The target was the DUF6950 family protein from Sedimenticola selenatireducens, with the sequence: MMRLDGWEKRLMELLQAAHDRPFEWGNHDCALFAAAGVLAITGNDVAADVRGHYSSAKGALKVLKTLGMADLESATTHLLGNPVDTRLAGRGDVVLVETANGPTLAICAGIYAFAPGEKGSIAMARHAWRNAWKVG

The starting antibody Fv, numbered sequentially along each chain, was: VH: QVQLVQSGAEVKKPGSSVKVSCKASGYTFTKSKIHWVRQAPGQGLEWIGYIYPLLDSTEYNQKFKDKATITADESTNTAYMELSSLRSEDTAVYYCARSRSGRYYWGQGTLVTVSS VL: DIQMTQSPSTLSASVGDRVTITCSASSSILLVHWYQQKPGKAPKLLIYTTSKLQSGVPARFSGSGSGTEFTLTISSLQPDDFATYYCHQSWNPHNTFGQGTKVEVK

Predicted starting complex, target first:
């Protein structure tokens, strides 16, 4: 996958539009938001065949299992290639963050990575990032 | 070389049914949705629904929920759409389409003509 | 469901003209696809994911947009471009198409 011309503006618009948008399984969750970032940056809709096909945490896990993926890390590695050191993550790259609620995918925006939260986007600092994947 | 080959044109009487086939090749059949789309003479494209064999999922446009039944046979890589209780308004070209990341690759179309 | 409304329904143009077709979504989406259809033929994918050209599609075709407004542009209309064009959203599993825009000879 290669980054499109103007990806910086599209990424900014995605992050801005998501700022107040609450978490919703199957429409606006950590995996689908990371996939929306990949879409904005590369033009590849990597979640096209799963969006809208689940509405709960259990449903999300069932979809992953049906696709032959053990977890979010395995699915992300399958789509984006091998992970890199988190110090190499830049704007638009995808990171895996350990949280109290388990591993969460996020979009790197520089100092912070963002993911959907209950009332809008949540920011997660670099010290919490466990894995990174280059986008593009 | 993804290819979708549909069954031939049909002429049907009102009240009857028709089953259109769509044979797929050149990709892993279960890993893509097959959509059905109709186009009445001189009209636009109207989405009917899809089957997604991998997730054992079907979805229908509400307008066609009681008209169309979409199925698939994985052993022959063939999707089917059956239209029931045919009326003259059901006269149209019916397309199947494989979706890849949401984009459609279309079959050649099947003309179904409903007349008395 | 997400309704897609194209404008204009019919467009009269001459070879060499810049042609712009718009597609409005009833709610915010991230992408559309564009198809070209000629009489008696199946639709053909031109642009996917709003702005990416399908293989074999001439560079005079371009797409842009986000949210609820999307455009297809033909920078210099050629004789082969007289056809009907459809936008398509696959963002929601319940897919929808615009009603079509016929581009015809002026």
């Amino acid at each position: 996958m290669m980054r499109l011309d103007g990806w910086e503006k599209r990424l900014m618009e995605l992050l801005q539009a998501a700022h107040d948008r609450p978490f919703e399984w199957g429409n606006h969750d950590c995996a689908l938001f990371a996939a929306a970032g990949v879409l904005a940056i590369t033009g590849n809709d990597v979640a096209a065949d799963v969006r809208g096909h689940y509405s709960s945490a259990k449903g999300a896990l069932k979809v992953l299992k049906t696709l032959g993926m053990a977890d979010l890390e395995s699915a992300t590695t399958h789509l984006l290639g091998n992970p890199v050191d988190t110090r190499l993550a830049g704007r638009g790259d995808v990171v895996l963050v350990e949280t109290a609620n388990g591993p969460t995918l996020a979009i790197c925006a520089g100092i912070y990575a963002f993911a959907p939260g209950e009332k809008g986007s949540i920011a997660m600092a670099r010290h919490a990032w466990r894995n990174a994947w280059k986008v593009g | 070389q993804v290819q979708l080959v549909q069954s031939g044109a049909e002429v049907k009487k009102p009240g009857s049914s028709v089953k259109v086939s769509c044979k797929a090749s050149g990709y892993t059949f279960t890993k893509s949705k097959i959509h059905w789309v109709r186009q009445a003479p001189g009209q636009g494209l109207e989405w009917i629904g899809y089957i997604y064999p991998l997730l054992d999922s079907t979805e229908y446009n509400q307008k066609f929920k009681d008209k169309a039944t979409i199925t698939a046979d994985e052993s022959t890589n063939t999707a089917y759409m059956e239209l029931s209780s045919l009326r003259s308004e059901d006269t149209a070209v019916y397309y199947c389409a494989r979706s890849r990341s949401g984009r459609y690759y279309w079959g050649q179309g099947t003309l179904v003509t409903v007349s008395s | 469901d997400i309704q897609m409304t194209q404008s204009p329904s019919t467009l009269s143009a001459s070879v060499g003209d810049r042609v712009t077709i718009t597609c409005s979504a009833s709610s915010s989406i991230l992408l559309v696809h564009w198809y070209q259809q000629k009489p008696g033929k199946a639709p053909k994918l031109l642009i996917y994911t709003t702005s990416k050209l399908q293989s074999g599609v001439p560079a005079r075709f371009s797409g842009s947009g986000s949210g609820t407004e999307f455009t297809l542009t033909i920078s210099s209309l050629q004789p082969d471009d007289f056809a009907t064009y459809y936008c398509h959203q696959s963002w929601n599993p319940h897919n929808t198409f615009g009603q079509g825009t016929k581009v015809e000879v002026k």

All structures and changes in binding were predicted computationally, and none was confirmed by measurement.

The first candidate changed H:leucine 54 to phenylalanine (H: and L: mark the binder's heavy and light chains; target residues have no prefix). The leucine, in CDR-H2, lay against Thr66 on a target helix. For this variant, predicted affinity fell relative to the starting sequence, which remained the parent. The complex could not be modelled reliably, so any crowding of the helix by the larger ring was conjecture.

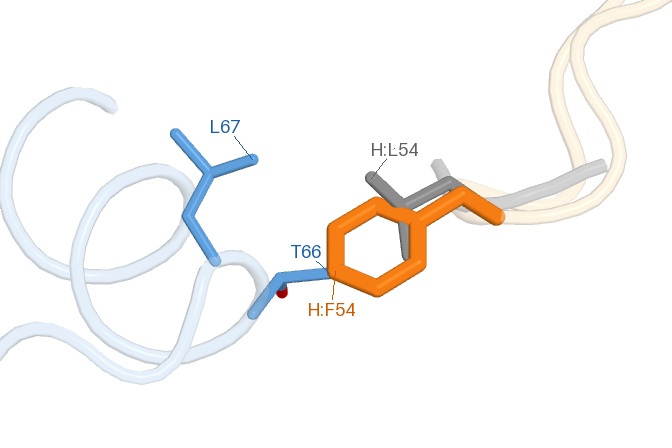
H:leucine 54 to phenylalanine, overlaid on the parent's pose near Thr66 and Leu67, with the old side chain in gray, the new one in orange and target residues in blue. Throughout, dashed lines are the polar contacts of just the one model drawn; the description keeps to bonds found in a majority of the models.

The second candidate changed L:leucine 31 to isoleucine in CDR-L1, where the leucine touched Leu39 and Asp45. Once this mutation was introduced, the Fv became a tighter binder in the prediction, and the candidate became the parent sequence. L:Ile31 kept the hydrophobic contact with Leu39 but not the contact with Asp45. Its branching closer to the backbone may have fitted Leu39 better, although no new contact accounted for the gain.

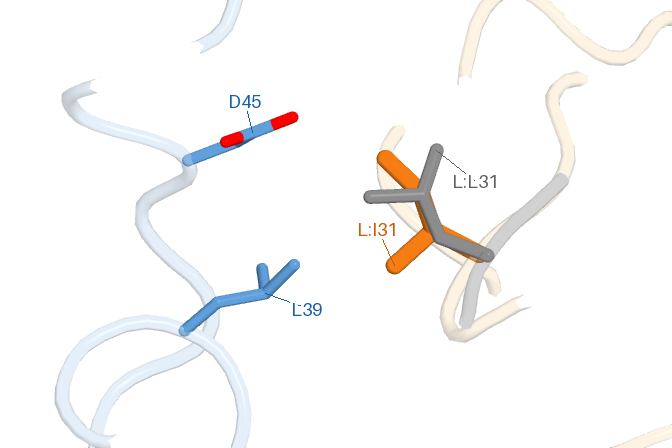
L:leucine 31 to isoleucine, with Leu39 and Asp45.

Next came L:tryptophan 91 to tyrosine, replacing an indole that rested on Leu39 and Arg51. This CDR-L3 mutation weakened predicted binding and was not retained. Tyrosine reached the same residues, so the difference may have lain in its smaller, more polar ring, which offers less surface to a leucine and to the long side chain of an arginine.

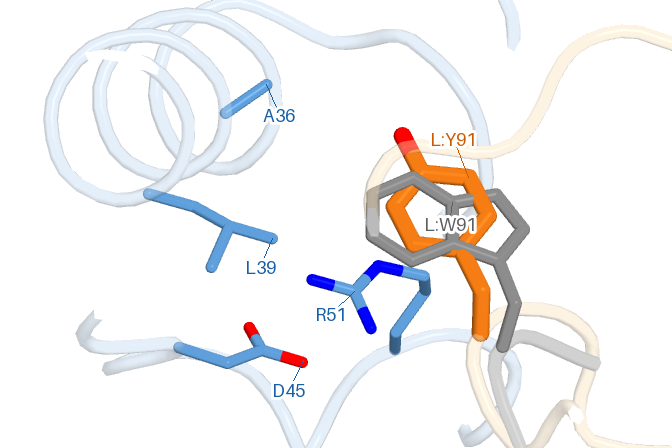
L:tryptophan 91 to tyrosine, with Ala36, Leu39, Asp45 and Arg51.

The fourth candidate combined H:tyrosine 50 to isoleucine in CDR-H2 with H:serine 101 to asparagine in CDR-H3. The tyrosine contacted His53, while the serine only grazed Asp45, Ala48 and Asp49. For the double variant, predicted affinity rose sharply, and both mutations entered the parent sequence. H:Ile50 still met His53, and H:Asn101 formed a hydrogen bond to Asp49 through its own backbone. The unchanged H:Lys33 now lay against Asp49 and hydrogen-bonded to the backbone of Ala48 and Asp49, while contacts of H:Leu55 with His53 and L:Thr49 with Gly43 disappeared. The gain plausibly came from a better-seated polar network around Asp49, but neither mutation was tested alone, so neither could be credited separately.

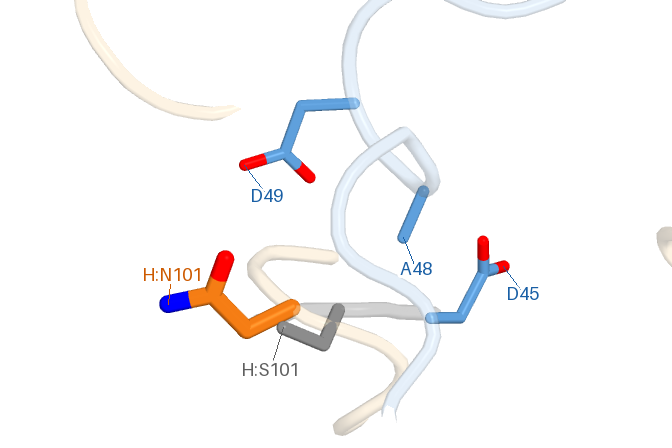
H:serine 101 to asparagine, with Asp45, Ala48 and Asp49.

L:tryptophan 91 to tyrosine was then examined in the new parent sequence, where the indole touched Ala36 as well as Leu39 and Arg51. With tyrosine in place, the Fv was predicted to be a much weaker binder, and tryptophan was kept. The smaller ring did not reach Ala36. H:Lys33 also lost its hydrogen bonds to His53 and the Asp49 backbone, and H:Ile50 left His53, while the earlier H:Leu55 and L:Thr49 contacts returned. This suggested that the full indole helped to position the whole Fv.

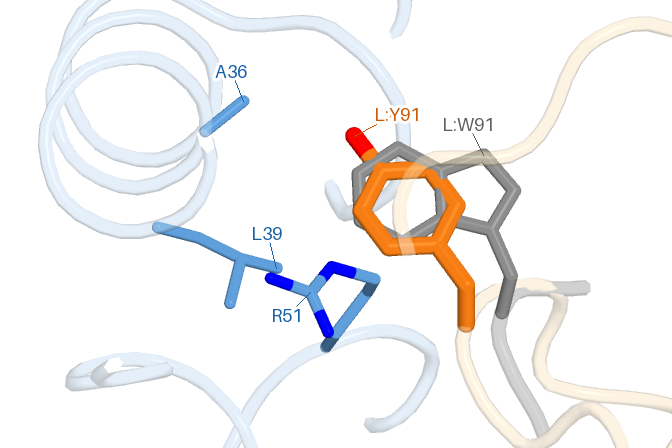
L:tryptophan 91 to tyrosine, with Ala36, Leu39 and Arg51.

The sixth candidate paired H:tyrosine 52 to alanine with H:leucine 54 to isoleucine. In the parent, the tyrosine lay across Asp49 and His53, and the leucine met Thr66. Together, these CDR-H2 mutations greatly weakened predicted binding, and both were discarded. H:Ala52 made only marginal contact with His53, as did H:Ile54 with Thr66. New contacts from H:Leu55 to Val50 and His53 apparently did not compensate for the looser packing, which could have cost binding at either position.

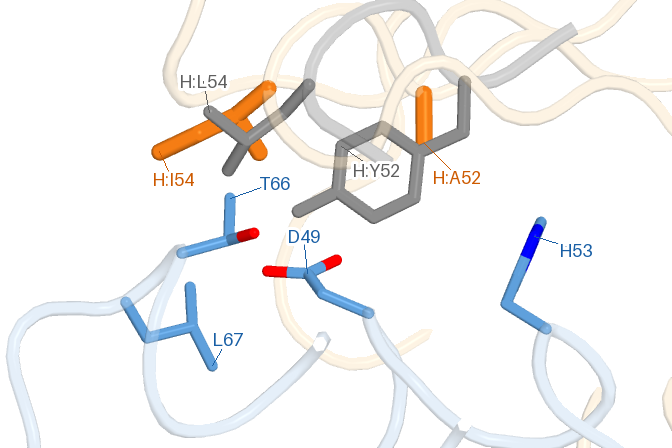
H:tyrosine 52 to alanine and H:leucine 54 to isoleucine, with Asp49, His53, Thr66 and Leu67.

H:tyrosine 52 to histidine placed a different ring at the position facing Asp49 and His53. Predicted affinity fell steeply relative to the parent sequence, which was retained. No dependable binding mode emerged. A smaller, more polar imidazole may have been unable to cover the surface that tyrosine spanned.

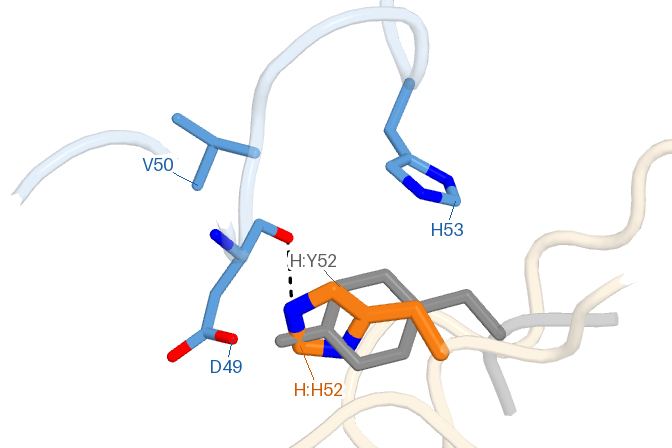
H:tyrosine 52 to histidine, with Asp49, Val50 and His53.

The eighth candidate joined H:tyrosine 52 to arginine with H:serine 99 to methionine. The tyrosine again supplied contacts with Asp49 and His53, whereas the CDR-H3 serine only brushed Asp49. Once both were replaced, the Fv became a far weaker predicted binder, and neither mutation was kept. Its placement on the target was uncertain. Although arginine can pair with aspartate, loss of the tyrosine ring, added bulk at H:99, or both may have outweighed any attraction.

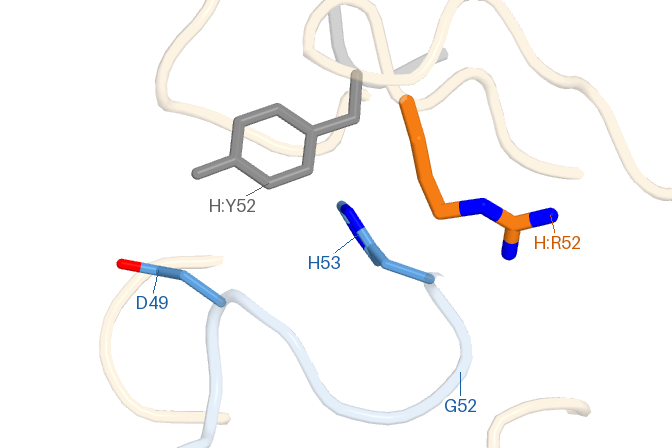
H:tyrosine 52 to arginine, with Asp49, Gly52 and His53.

H:serine 57 to proline altered a residue that both lay against His53 and hydrogen-bonded to it. This CDR-H2 mutation weakened computed binding and was set aside. Proline still touched His53 but, lacking a hydroxyl or a backbone NH, made no hydrogen bond. The bond from H:Lys33 to the Asp49 backbone was also lost, as were contacts of L:Ile31 with Asp45 and L:Trp91 with Leu39. The small polar serine probably helped to hold the loop against His53.

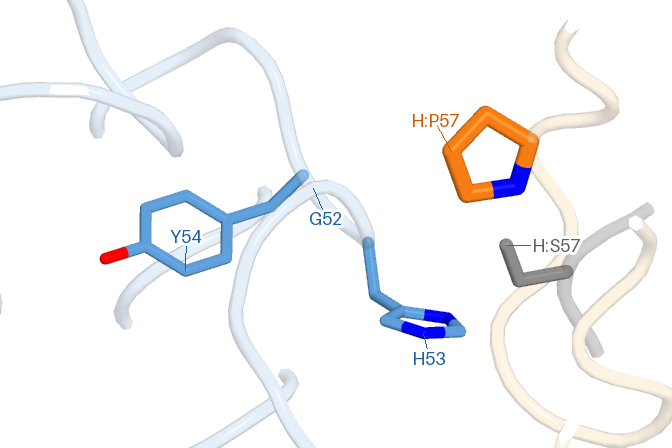
H:serine 57 to proline, with Gly52, His53 and Tyr54.

The tenth candidate carried H:lysine 33 to aspartate and H:serine 99 to leucine. The CDR-H1 lysine contacted Asp49 and His53 and hydrogen-bonded to His53 and the backbone of Ala48 and Asp49; the serine lay at the margin of Asp49. For this variant, predicted affinity dropped far below that of the parent sequence, which stayed in place. The modelled complex was unreliable. Replacing a long, positive hydrogen-bond donor with a short acid near Asp49 was a likely cause, though the leucine may have contributed.

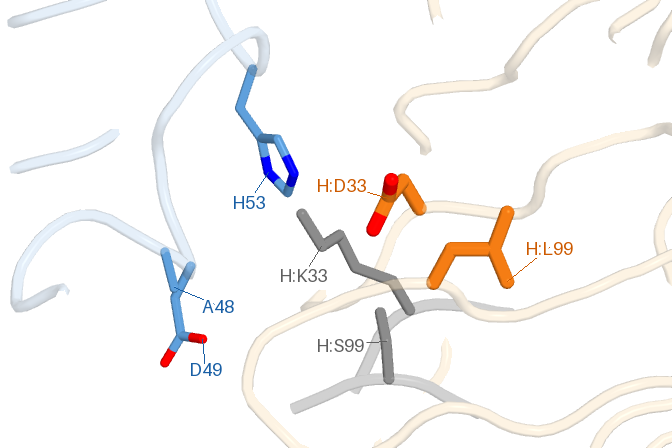
H:lysine 33 to aspartate and H:serine 99 to leucine, with Ala48, Asp49 and His53.

H:leucine 55 to aspartate changed a CDR-H2 side chain that sat against Val63 and Thr66. After this mutation, the Fv was expected to be a much weaker binder, and leucine was retained. No well-defined complex was obtained. A carboxylate is costly to remove from water and presumably suited the valine and the threonine methyl group poorly.

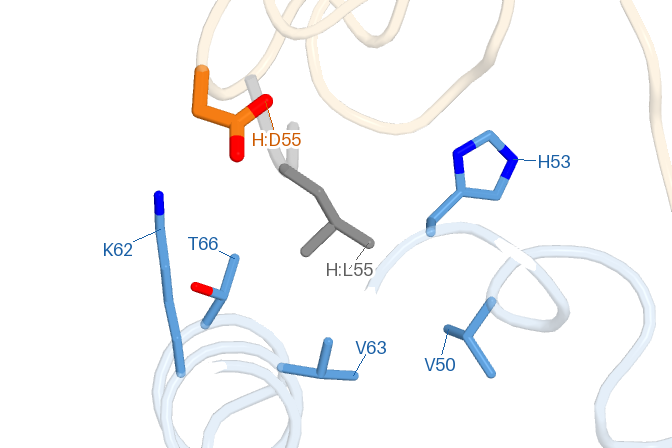
H:leucine 55 to aspartate, overlaid on the parent's pose near Val50, His53, Lys62, Val63 and Thr66.

The twelfth candidate changed H:glycine 102 to serine, at a position in only slight contact with Ala48. This CDR-H3 mutation left predicted binding essentially as it was, and the parent sequence was kept. Serine skimmed Asp45 and Ala48 without forming a hydrogen bond, and L:Ile31 lost a contact that it made with Asp45 in the parent. There appeared to be room for a side chain, but this short one added little.

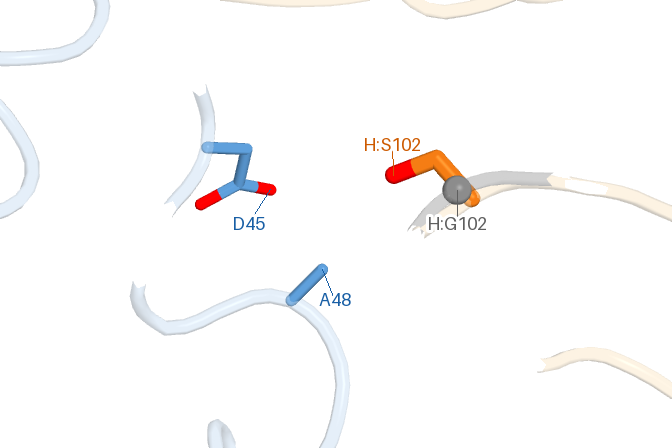
H:glycine 102 to serine, with Asp45 and Ala48.

H:tyrosine 52 to glycine removed the side chain lying over Asp49 and His53. Predicted affinity fell markedly relative to the parent sequence, and the mutation was dropped. The Fv could not be placed with confidence. Like the histidine variant, this single change pointed to a need for the large tyrosine ring, although glycine may also have loosened the loop.

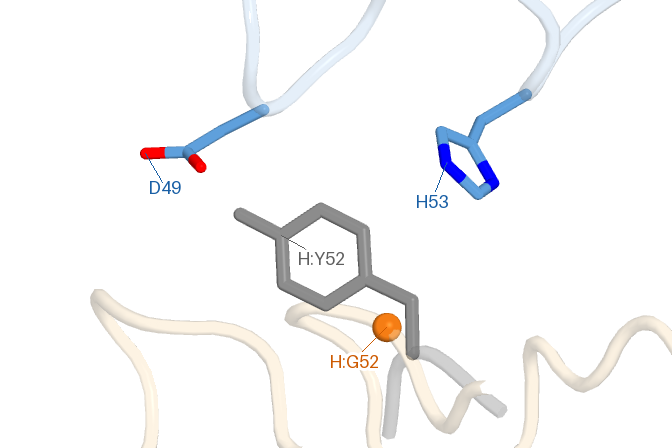
H:tyrosine 52 to glycine, with Asp49 and His53.

The fourteenth candidate changed H:arginine 100 to tyrosine in CDR-H3, where the arginine scarcely reached Asp49. Once tyrosine was introduced, the Fv became a weaker binder in the model, so arginine was kept. The ring did settle against Asp49, and contacts appeared between H:Leu55 and His53 and between L:Pro93 and Asn27. However, H:Lys33 lost its hydrogen bond to the Asp49 backbone. That loss, or the removal of positive charge near an acidic surface, may have outweighed the extra packing.

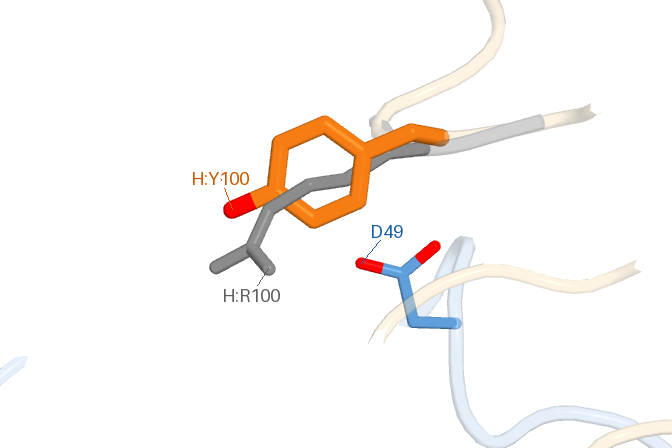
H:arginine 100 to tyrosine, with Asp49.

H:serine 57 to histidine revisited the residue that touched and hydrogen-bonded to His53. This CDR-H2 mutation greatly weakened predicted binding and was not carried forward. Histidine preserved both interactions, and H:Leu55 gained contact with His53, but H:Ile50 lost its own, and H:Lys33 no longer bonded to the Asp49 backbone. The bulkier ring probably displaced its neighbours. Taken with the proline result, this suggested that the position needed both small size and hydrogen bonding.

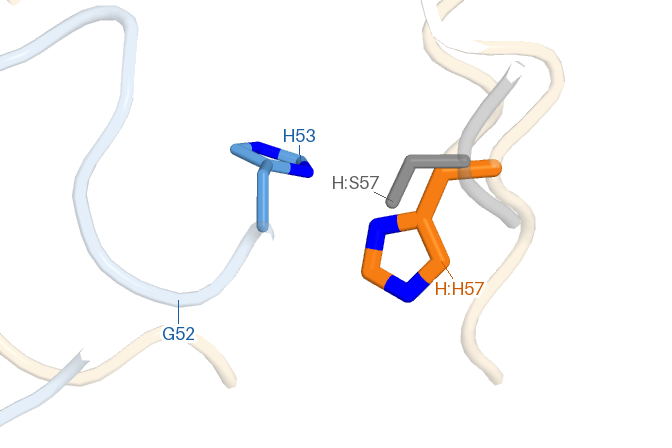
H:serine 57 to histidine, with Gly52 and His53.

The sixteenth candidate changed H:lysine 33 to tyrosine, replacing the residue that linked His53 to the backbone of Ala48 and Asp49. For this variant, computed affinity fell substantially, and the parent sequence was unchanged. No trustworthy arrangement of the complex was found. As with aspartate, the replacement lacked the positive charge and flexible reach of lysine, and here no second mutation clouded that interpretation.

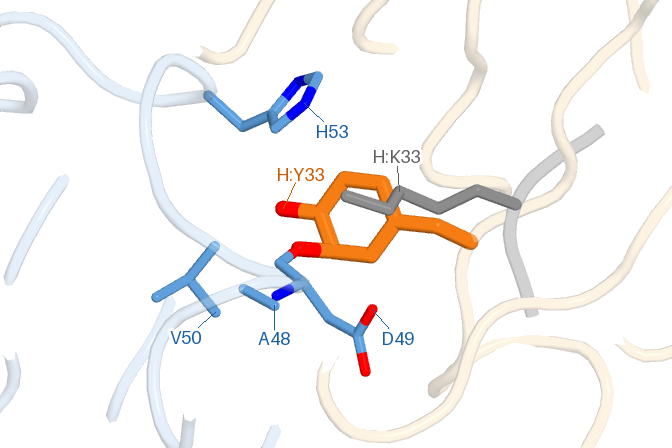
H:lysine 33 to tyrosine, with Ala48, Asp49, Val50 and His53.

H:glycine 102 to asparagine added a side chain where the CDR-H3 glycine only brushed Ala48. With this mutation, the Fv became a tighter predicted binder, and the candidate replaced the parent sequence. H:Asn102 formed a hydrogen bond to Asp45 in a target loop. The amide, which extends farther than a serine hydroxyl, probably reached a partner that serine could only approach.

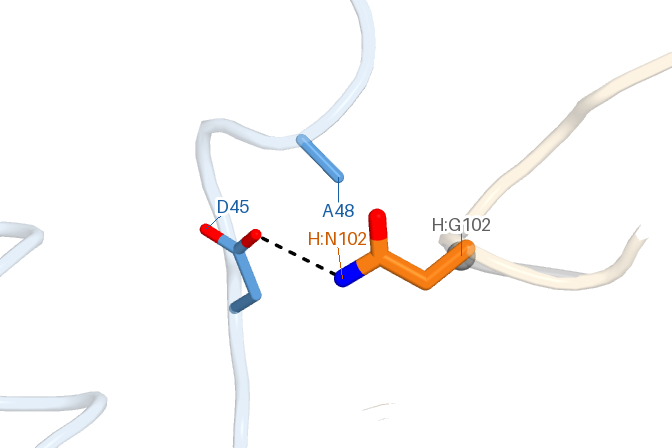
H:glycine 102 to asparagine, with Asp45 and Ala48.

That candidate was the best overall. It carried L:Ile31, H:Ile50, H:Asn101 and H:Asn102, had a confidently modelled interface, and was predicted to bind far more tightly than the starting Fv. Its sequence was: VH: QVQLVQSGAEVKKPGSSVKVSCKASGYTFTKSKIHWVRQAPGQGLEWIGIIYPLLDSTEYNQKFKDKATITADESTNTAYMELSSLRSEDTAVYYCARSRNNRYYWGQGTLVTVSS VL: DIQMTQSPSTLSASVGDRVTITCSASSSILIVHWYQQKPGKAPKLLIYTTSKLQSGVPARFSGSGSGTEFTLTISSLQPDDFATYYCHQSWNPHNTFGQGTKVEVK

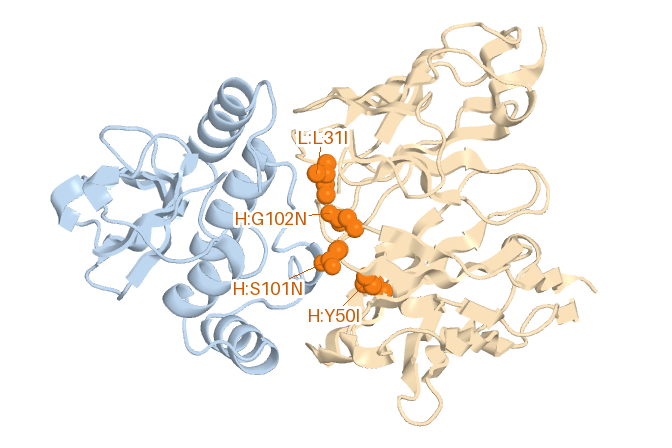
The whole final complex, with the target in pale blue, the binder in pale orange and the side chains that differ from the start as orange spheres.

The predictions favored a binder centred on target residues Ala48, Asp49 and His53. This site preferred a long, positive hydrogen-bond donor at H:Lys33, a large aromatic ring at H:Tyr52 and a small polar residue at H:Ser57. H:Ile50 against His53 and H:Asn101 at Asp49 were favored as a pair, and the nearby Asp45 was better served by an amide at H:102 than by glycine or serine.

On either side, the predictions favored nonpolar packing: H:Leu54 and H:Leu55 on the helix bearing Val63 and Thr66, L:Ile31 on Leu39, and the broad indole of L:Trp91 over Ala36, Leu39 and Arg51. The final interface also included L:Leu30 on Ala36 and Leu39, L:Pro93 on Gly52, L:Lys52 bonded to the Gly43 backbone, and the framework residue L:Ser66 at Arg10 and Glu13, though none of these was varied.

The predictions disfavored smaller side chains at H:52 and L:91, an acid at H:55, proline or histidine at H:57, and aromatic replacements at H:33, H:54 and H:100. Above all, they favored keeping H:Lys33 engaged with the Asp49 backbone, since every candidate seen to lose that hydrogen bond was predicted to bind more weakly, even when it gained contacts elsewhere.